Engineer: The binder covers a mostly helical surface of a HEAT-repeat lyase from Escherichia coli, where acidic residues flank a hydrophobic patch.

Target: MEMSETGPAFAININKYDNSDIRDCFVEMLQDKNEEVRIEAIIGLSYRKDKRVLSVLCDELKKNTVYDDIIEAAGELGDKTLLPVLDTMLYKFDDNEIITSAIDKLKRS

Starting minibinder: SVKEIFEATRRIVREYLAKHPATEATKKKLRRFLRSQYVAMRFKARFEGGDKEEADRLYEELKKLVE

Folding the sequences together gives this model.
Amino acid sequence: MEMSETGPAFAININKYDNSDIRDCFVEMLQDKNEEVRIEAIIGLSYRKDKRVLSVLCDELKKNTVYDDIIEAAGELGDKTLLPVLDTMLYKFDDNEIITSAIDKLKRS
Amino acid sequence: SVKEIFEATRRIVREYLAKHPATEATKKKLRRFLRSQYVAMRFKARFEGGDKEEADRLYEELKKLVE
């Protein structure tokens, strides 16, 4: 078994756990001083379909520089109210299959 | 523990880099992995009485492996 294949699986260990304490902790982390913590909180809540992340996620998508992880999280959350901001991003950012994929995910949900 | 997550993460990164060229694509994948492991250490500190400052210090050490 290659280490690269265990890396994502090891990160998913946290994703095997879903309860209100974990979700509440991620919500607190949305305001962490460290941007990397905020990004992981957005991902963690989106994976768990916790709509409390929606406003923060929408704000992140509107920024001039947007991490791929945030765009992927938009598709994972599955909330169609994100479609207008994702459509705007297609005009703002060239050559963006990640944005198109997130849009397709939202349209299929 | 926080230290256990750190040591496992360091081993995984070292083994991966021993097998794969350190391309920018590889480094990007590893940095995403490190970020997720840092948050795992923060959860350990939060829920199991670990040390947040230790998690912060150990994350800085892990980042050096990819830079």
């Amino acid at each position: 078994m290659e280490m690269s294949e265990t890396g994502p699986a090891f990160a998913i260990n946290i994703n095997k756990y879903d309860n209100s304490d974990i979700r509440d902790c991620f919500v607190e982390m949305l305001q962490d001083k460290n941007e990397e913590v905020r990004i992981e909180a957005i991902i963690g809540l989106s994976y768990r379909k916790d709509k409390r992340v929606l406003s923060v996620l929408c704000d992140e998508l509107k920024k001039n520089t947007v991490y791929d992880d945030i765009i992927e999280a938009a598709g994972e959350l599955g909330d169609k109210t994100l479609l207008p901001v994702l459509d705007t991003m297609l005009y703002k950012f060239d050559d963006n299959e990640i944005i198109t994929s997130a849009i397709d995910k939202l349209k299929r949900s | 523990s926080v230290k256990e997550i750190f040591e496992a993460t360091r081993r995984i990164v070292r083994e991966y880099l021993a097998k794969h060229p350190a391309t920018e694509a590889t480094k990007k994948k590893l940095r995403r992995f490190l970020r997720s492991q840092y948050v795992a250490m923060r959860f350990k500190a939060r829920f199991e009485g670990g040390d947040k400052e230790e998690a912060d210090r150990l994350y800085e050490e892990l980042k050096k492996l990819v830079e």

Analyst: The binder's second helix supplies most contacts. Every structure and binding outcome here is predicted rather than measured. Each mutant is compared with the reference, the best design so far.

Engineer: What does Phe33Ile/Ser36Ala do to the binder?

Analyst: Predicted affinity falls sharply, and no reliable pose emerges. Binder Phe33 has no stable contact and Ser36 only grazes target Glu40, so the contacts don't explain it.

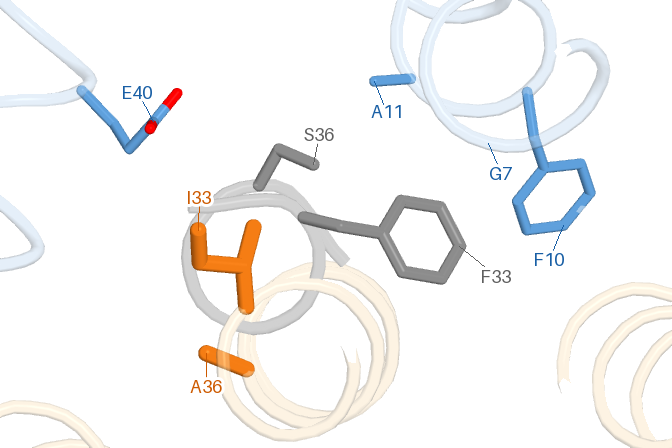
Phe33Ile/Ser36Ala overlaid on the reference pose, with old side chains gray, new ones orange, and target Phe10, Ala11 and Glu40 blue. In every panel, a dashed line is a polar contact in that particular model; the discussion ignores those that don't recur across predictions.

Engineer: And Arg46Met/Phe47Leu?

Analyst: It is predicted to bind worse. Binder position 46 trades a salt bridge to target Glu28 for packing against Cys25 and Met29, while position 47 leaves target Asp21 and just brushes Cys25. The lost charge pair may be the cost.

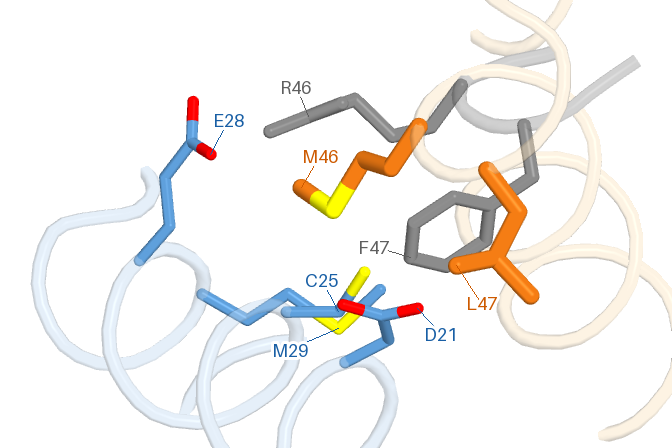
Arg46Met/Phe47Leu beside target Asp21, Cys25, Glu28 and Met29.

Engineer: What about Ile12Ala/Glu48Met?

Analyst: Predicted affinity rises, making this the reference. Binder Ala12 now grazes target Pro8 and Ala9, while position 48 still lacks a steady partner. The binder shifts, bringing its first helix against target Gly7, Ala11 and Ile12. That may help, though neither substitution can be credited alone.

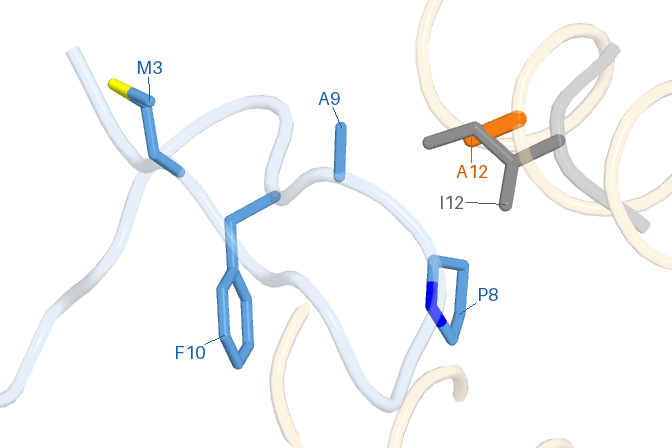
Ile12Ala near target Pro8, Ala9 and Phe10.

Engineer: How does Lys28Asp/Arg42Met fare?

Analyst: It underperforms in silico. Salt bridges from binder Lys28 to target Asp68 and binder Arg42 to target Asp32 vanish, and first-helix contacts slip away as the pose changes. Losing positive charge plausibly suits this acidic surface poorly.

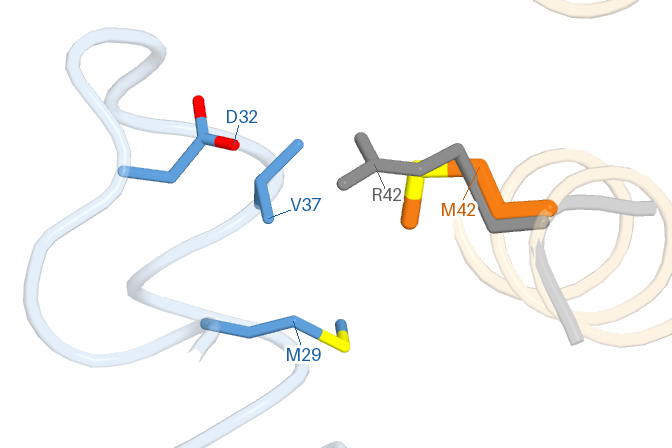
Arg42Met with target Met29, Asp32 and Val37.

Engineer: And Lys29Val/Gln37Ala?

Analyst: The pair is predicted to be strongly deleterious, leaving no dependable pose. In the reference, binder Lys29 hydrogen-bonds to the target backbone at Thr6, and binder Gln37 does so at Ala11 and Ile12. Neither new side chain can form such bonds, which may contribute.

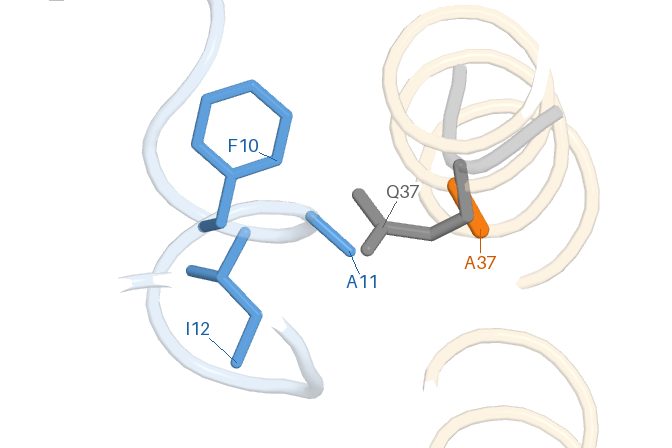
Gln37Ala beside target Phe10, Ala11 and Ile12.

Engineer: What happens with Arg32Thr/Arg35Tyr?

Analyst: Predicted affinity drops steeply, and the binder cannot be placed with confidence. Both arginines normally pair with target Asp69, the first also with Glu72 and the second with Glu40. Neutral replacements probably leave that acidic cluster unmatched.

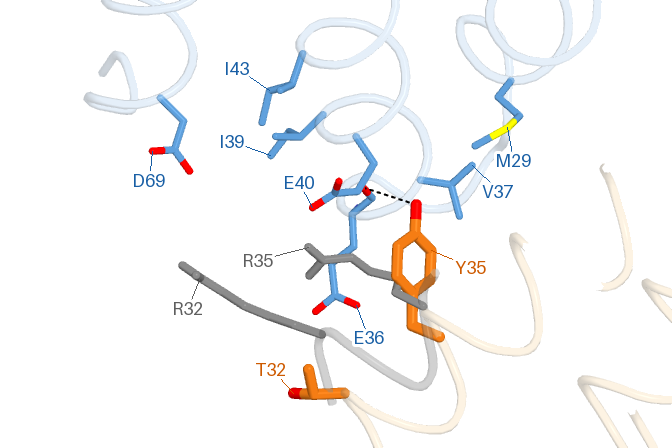
Arg32Thr/Arg35Tyr with target Glu36, Glu40 and Asp69.

Engineer: What of Phe43Ile?

Analyst: It is predicted to bind better and is carried forward. Binder Ile43 keeps target Ile14, Cys25, Phe26 and Met29 as partners but loses Ile22. The pose adjusts, shedding first-helix contacts while binder Val39 gains target Val37. The smaller, branched side chain may seat better in this hydrophobic patch.

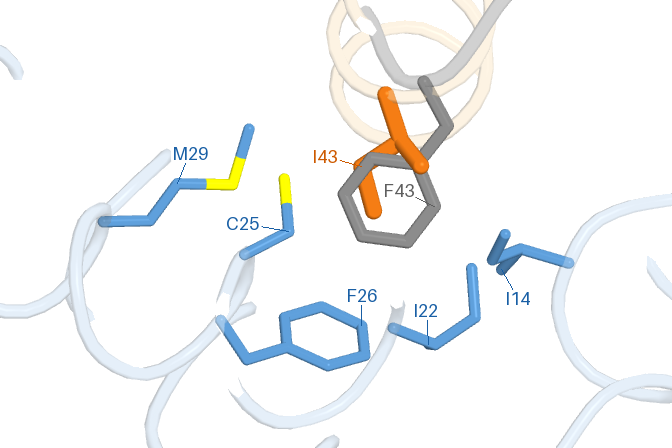
Phe43Ile among target Ile14, Ile22, Cys25, Phe26 and Met29.

Engineer: And Gln37Leu?

Analyst: It is predicted to be neutral, so the reference stays. Binder Gln37 has no steady partner in this reference, whereas leucine rests against target Ala11. Contacts gained and lost as the binder moves may cancel out.

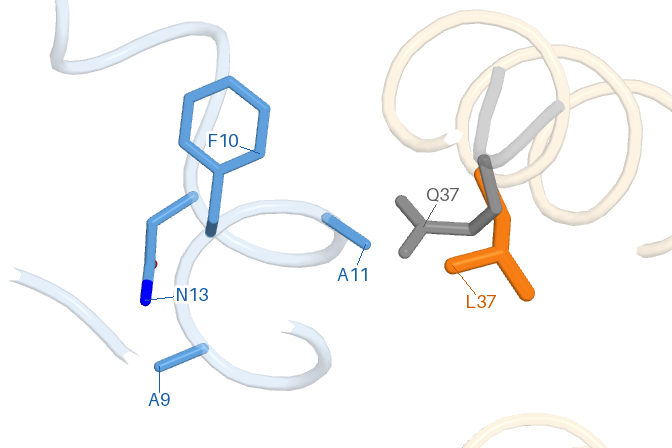
Gln37Leu near target Phe10, Ala11 and Asn13.

Engineer: How about Arg42Lys/Phe47Leu?

Analyst: This mutant outperforms the reference in silico and replaces it. In a shifted pose, binder position 42 exchanges its bridge to target Asp32 for packing against Val37, and binder Leu47 adds target Cys25 to the existing Asp21 contact. The extra packing may outweigh the lost bridge, but the two substitutions' shares are unknown.

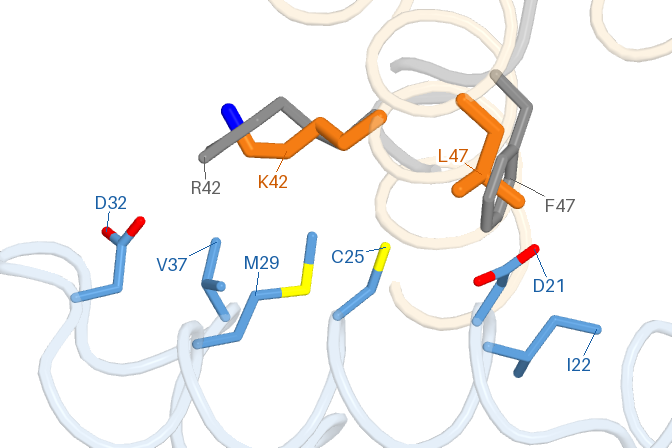
Arg42Lys/Phe47Leu with target Asp21, Cys25, Asp32 and Val37.

Engineer: What does Arg46His do?

Analyst: It is predicted to bind far worse, with no trustworthy pose. Binder Arg46 lies against target Cys25 and pairs with Glu28. Histidine, shorter and mostly uncharged, probably cannot do both jobs.

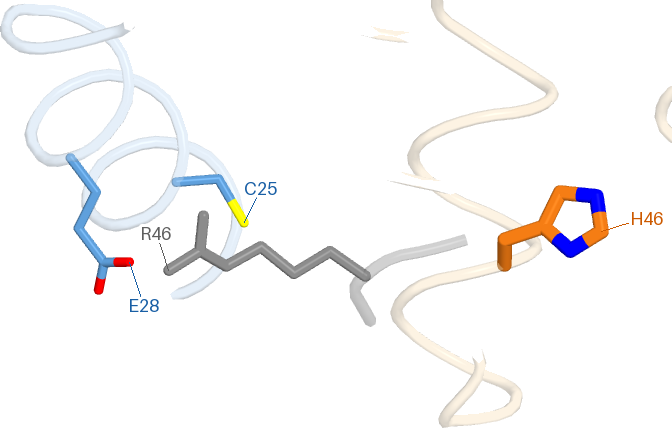
Arg46His overlaid on the reference pose, beside target Cys25 and Glu28.

Engineer: And Ala12Ile/Val39Leu?

Analyst: Predicted affinity falls a long way. Binder position 12 loses its light touch on target Pro8 and Ala9. Binder Leu39 reaches target Phe26 but leaves Val37, and binder Ala40 parts from target Ile14. Leucine may disturb the central packing, although its effect isn't isolated.

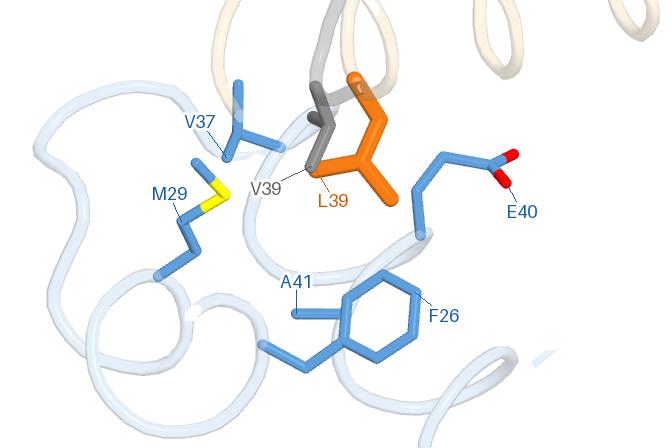
Val39Leu among target Phe26, Met29, Val37 and Glu40.

Engineer: What about Ala12Phe?

Analyst: Predicted affinity is about level, and alanine stays. The new ring meets target Met3, where alanine skims Pro8 and Ala9. Bulk alone therefore seems tolerable at this position.

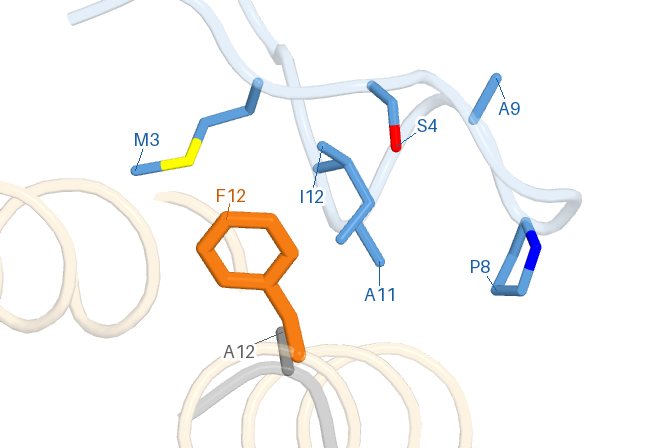
Ala12Phe near target Met3, Pro8 and Ala9.

Engineer: How does Arg35Tyr/Tyr38Thr compare?

Analyst: It underperforms badly in silico. Binder Tyr35 still touches target Glu36 but lacks the bridges to Glu40 and Asp69, and binder Thr38 scarcely reaches target Val37, which tyrosine covers. The pose moves, separating binder Tyr59 from target Glu36. Lost charge and lost packing could both matter.

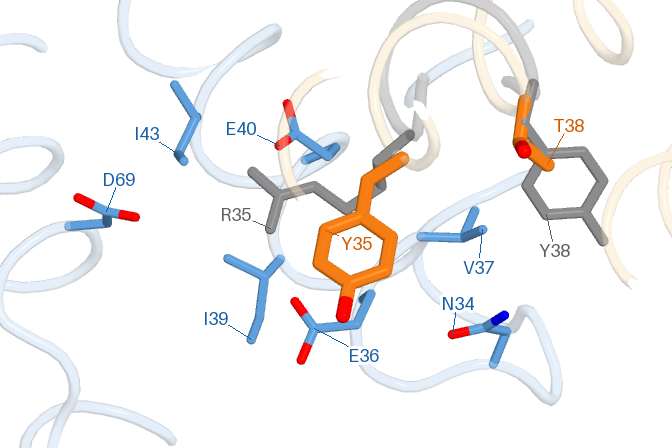
Arg35Tyr/Tyr38Thr with target Glu36, Val37, Glu40 and Asp69.

Engineer: And Ile43Val/Arg46Met?

Analyst: That is predicted to be deleterious. Binder Val43 keeps isoleucine's partners, while binder Met46 lies against target Cys25, Glu28 and Met29 without a salt bridge. This again suggests that packing cannot replace arginine's charge, though the smaller valine may also cost something.

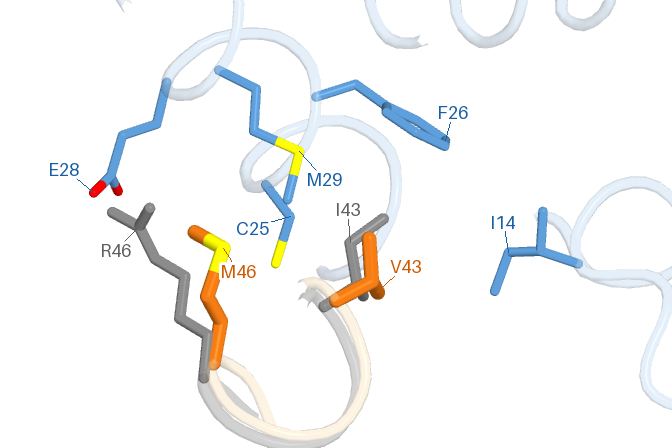
Ile43Val/Arg46Met beside target Ile14, Cys25, Phe26, Glu28 and Met29.

Engineer: What does Ser36Ala do alone?

Analyst: It performs about equally in silico and isn't kept. Either side chain only brushes target Glu40. That casts suspicion on Phe33Ile in the first mutant, though the reference has since changed.

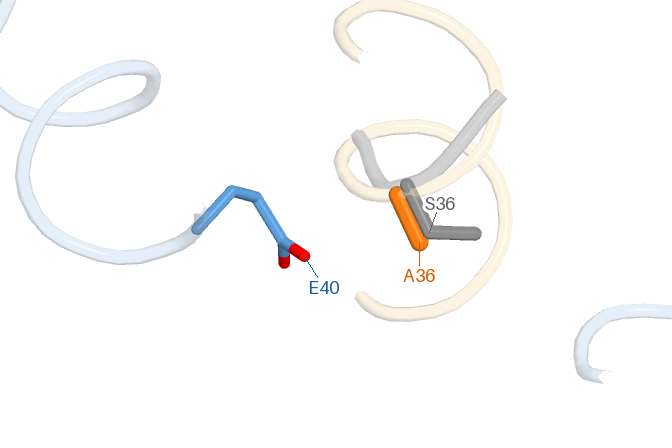
Ser36Ala next to target Glu40.

Engineer: And Phe33Leu/Arg35Thr?

Analyst: It is predicted to bind much worse. Binder position 33 has no stable contact either way. Binder Thr35 hydrogen-bonds to target Glu36 but forfeits the bridges to Glu40 and Asp69. In the altered pose, binder Lys42 swaps target Val37 for a bridge to Asp32, apparently too little compensation.

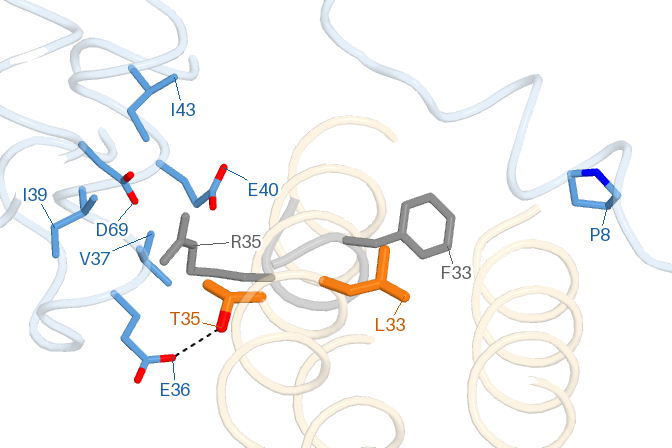
Phe33Leu/Arg35Thr with target Pro8, Glu36, Glu40 and Asp69.

Engineer: Which design is best overall?

Analyst: The one carrying Ile12Ala/Arg42Lys/Phe43Ile/Phe47Leu/Glu48Met. It is predicted to bind far better than the start, with a confidently modelled interface.

Final sequence: SVKEIFEATRRAVREYLAKHPATEATKKKLRRFLRSQYVAMKIKARLMGGDKEEADRLYEELKKLVE

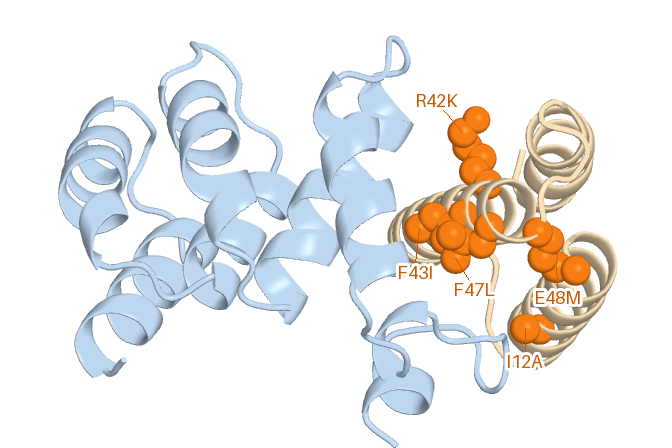
The final complex, with the target pale blue, the binder pale orange and the substituted side chains as orange spheres.

Engineer: So what does this target want from a binder?

Analyst: The predictions favor a helix with an aliphatic center and positive flanks. In the center, binder Val39, Ala40 and Ile43 cover target Ile14, Cys25, Phe26, Met29 and Val37, with isoleucine preferred over phenylalanine at 43. Binder Tyr38, Lys42 and Leu47 extend the packing, and Tyr59 hydrogen-bonds to target Glu36.

On one flank, they favor binder Arg46 facing target Glu28. On the other, they favor binder Lys28, Arg32 and Arg35 facing target Glu40, Asp68, Asp69 and Glu72. Every mutant lacking Arg35 or Arg46 underperforms in silico, although only Arg46 is changed alone. A bridge to target Asp32 appears dispensable, and binder positions 12, 36 and 37 tolerate some variation.

The main thing to avoid is neutralizing or reversing those flanking charges. Leucine at binder position 39 and replacements for Lys29 or Phe33 also deserve caution, though that evidence comes only from paired substitutions.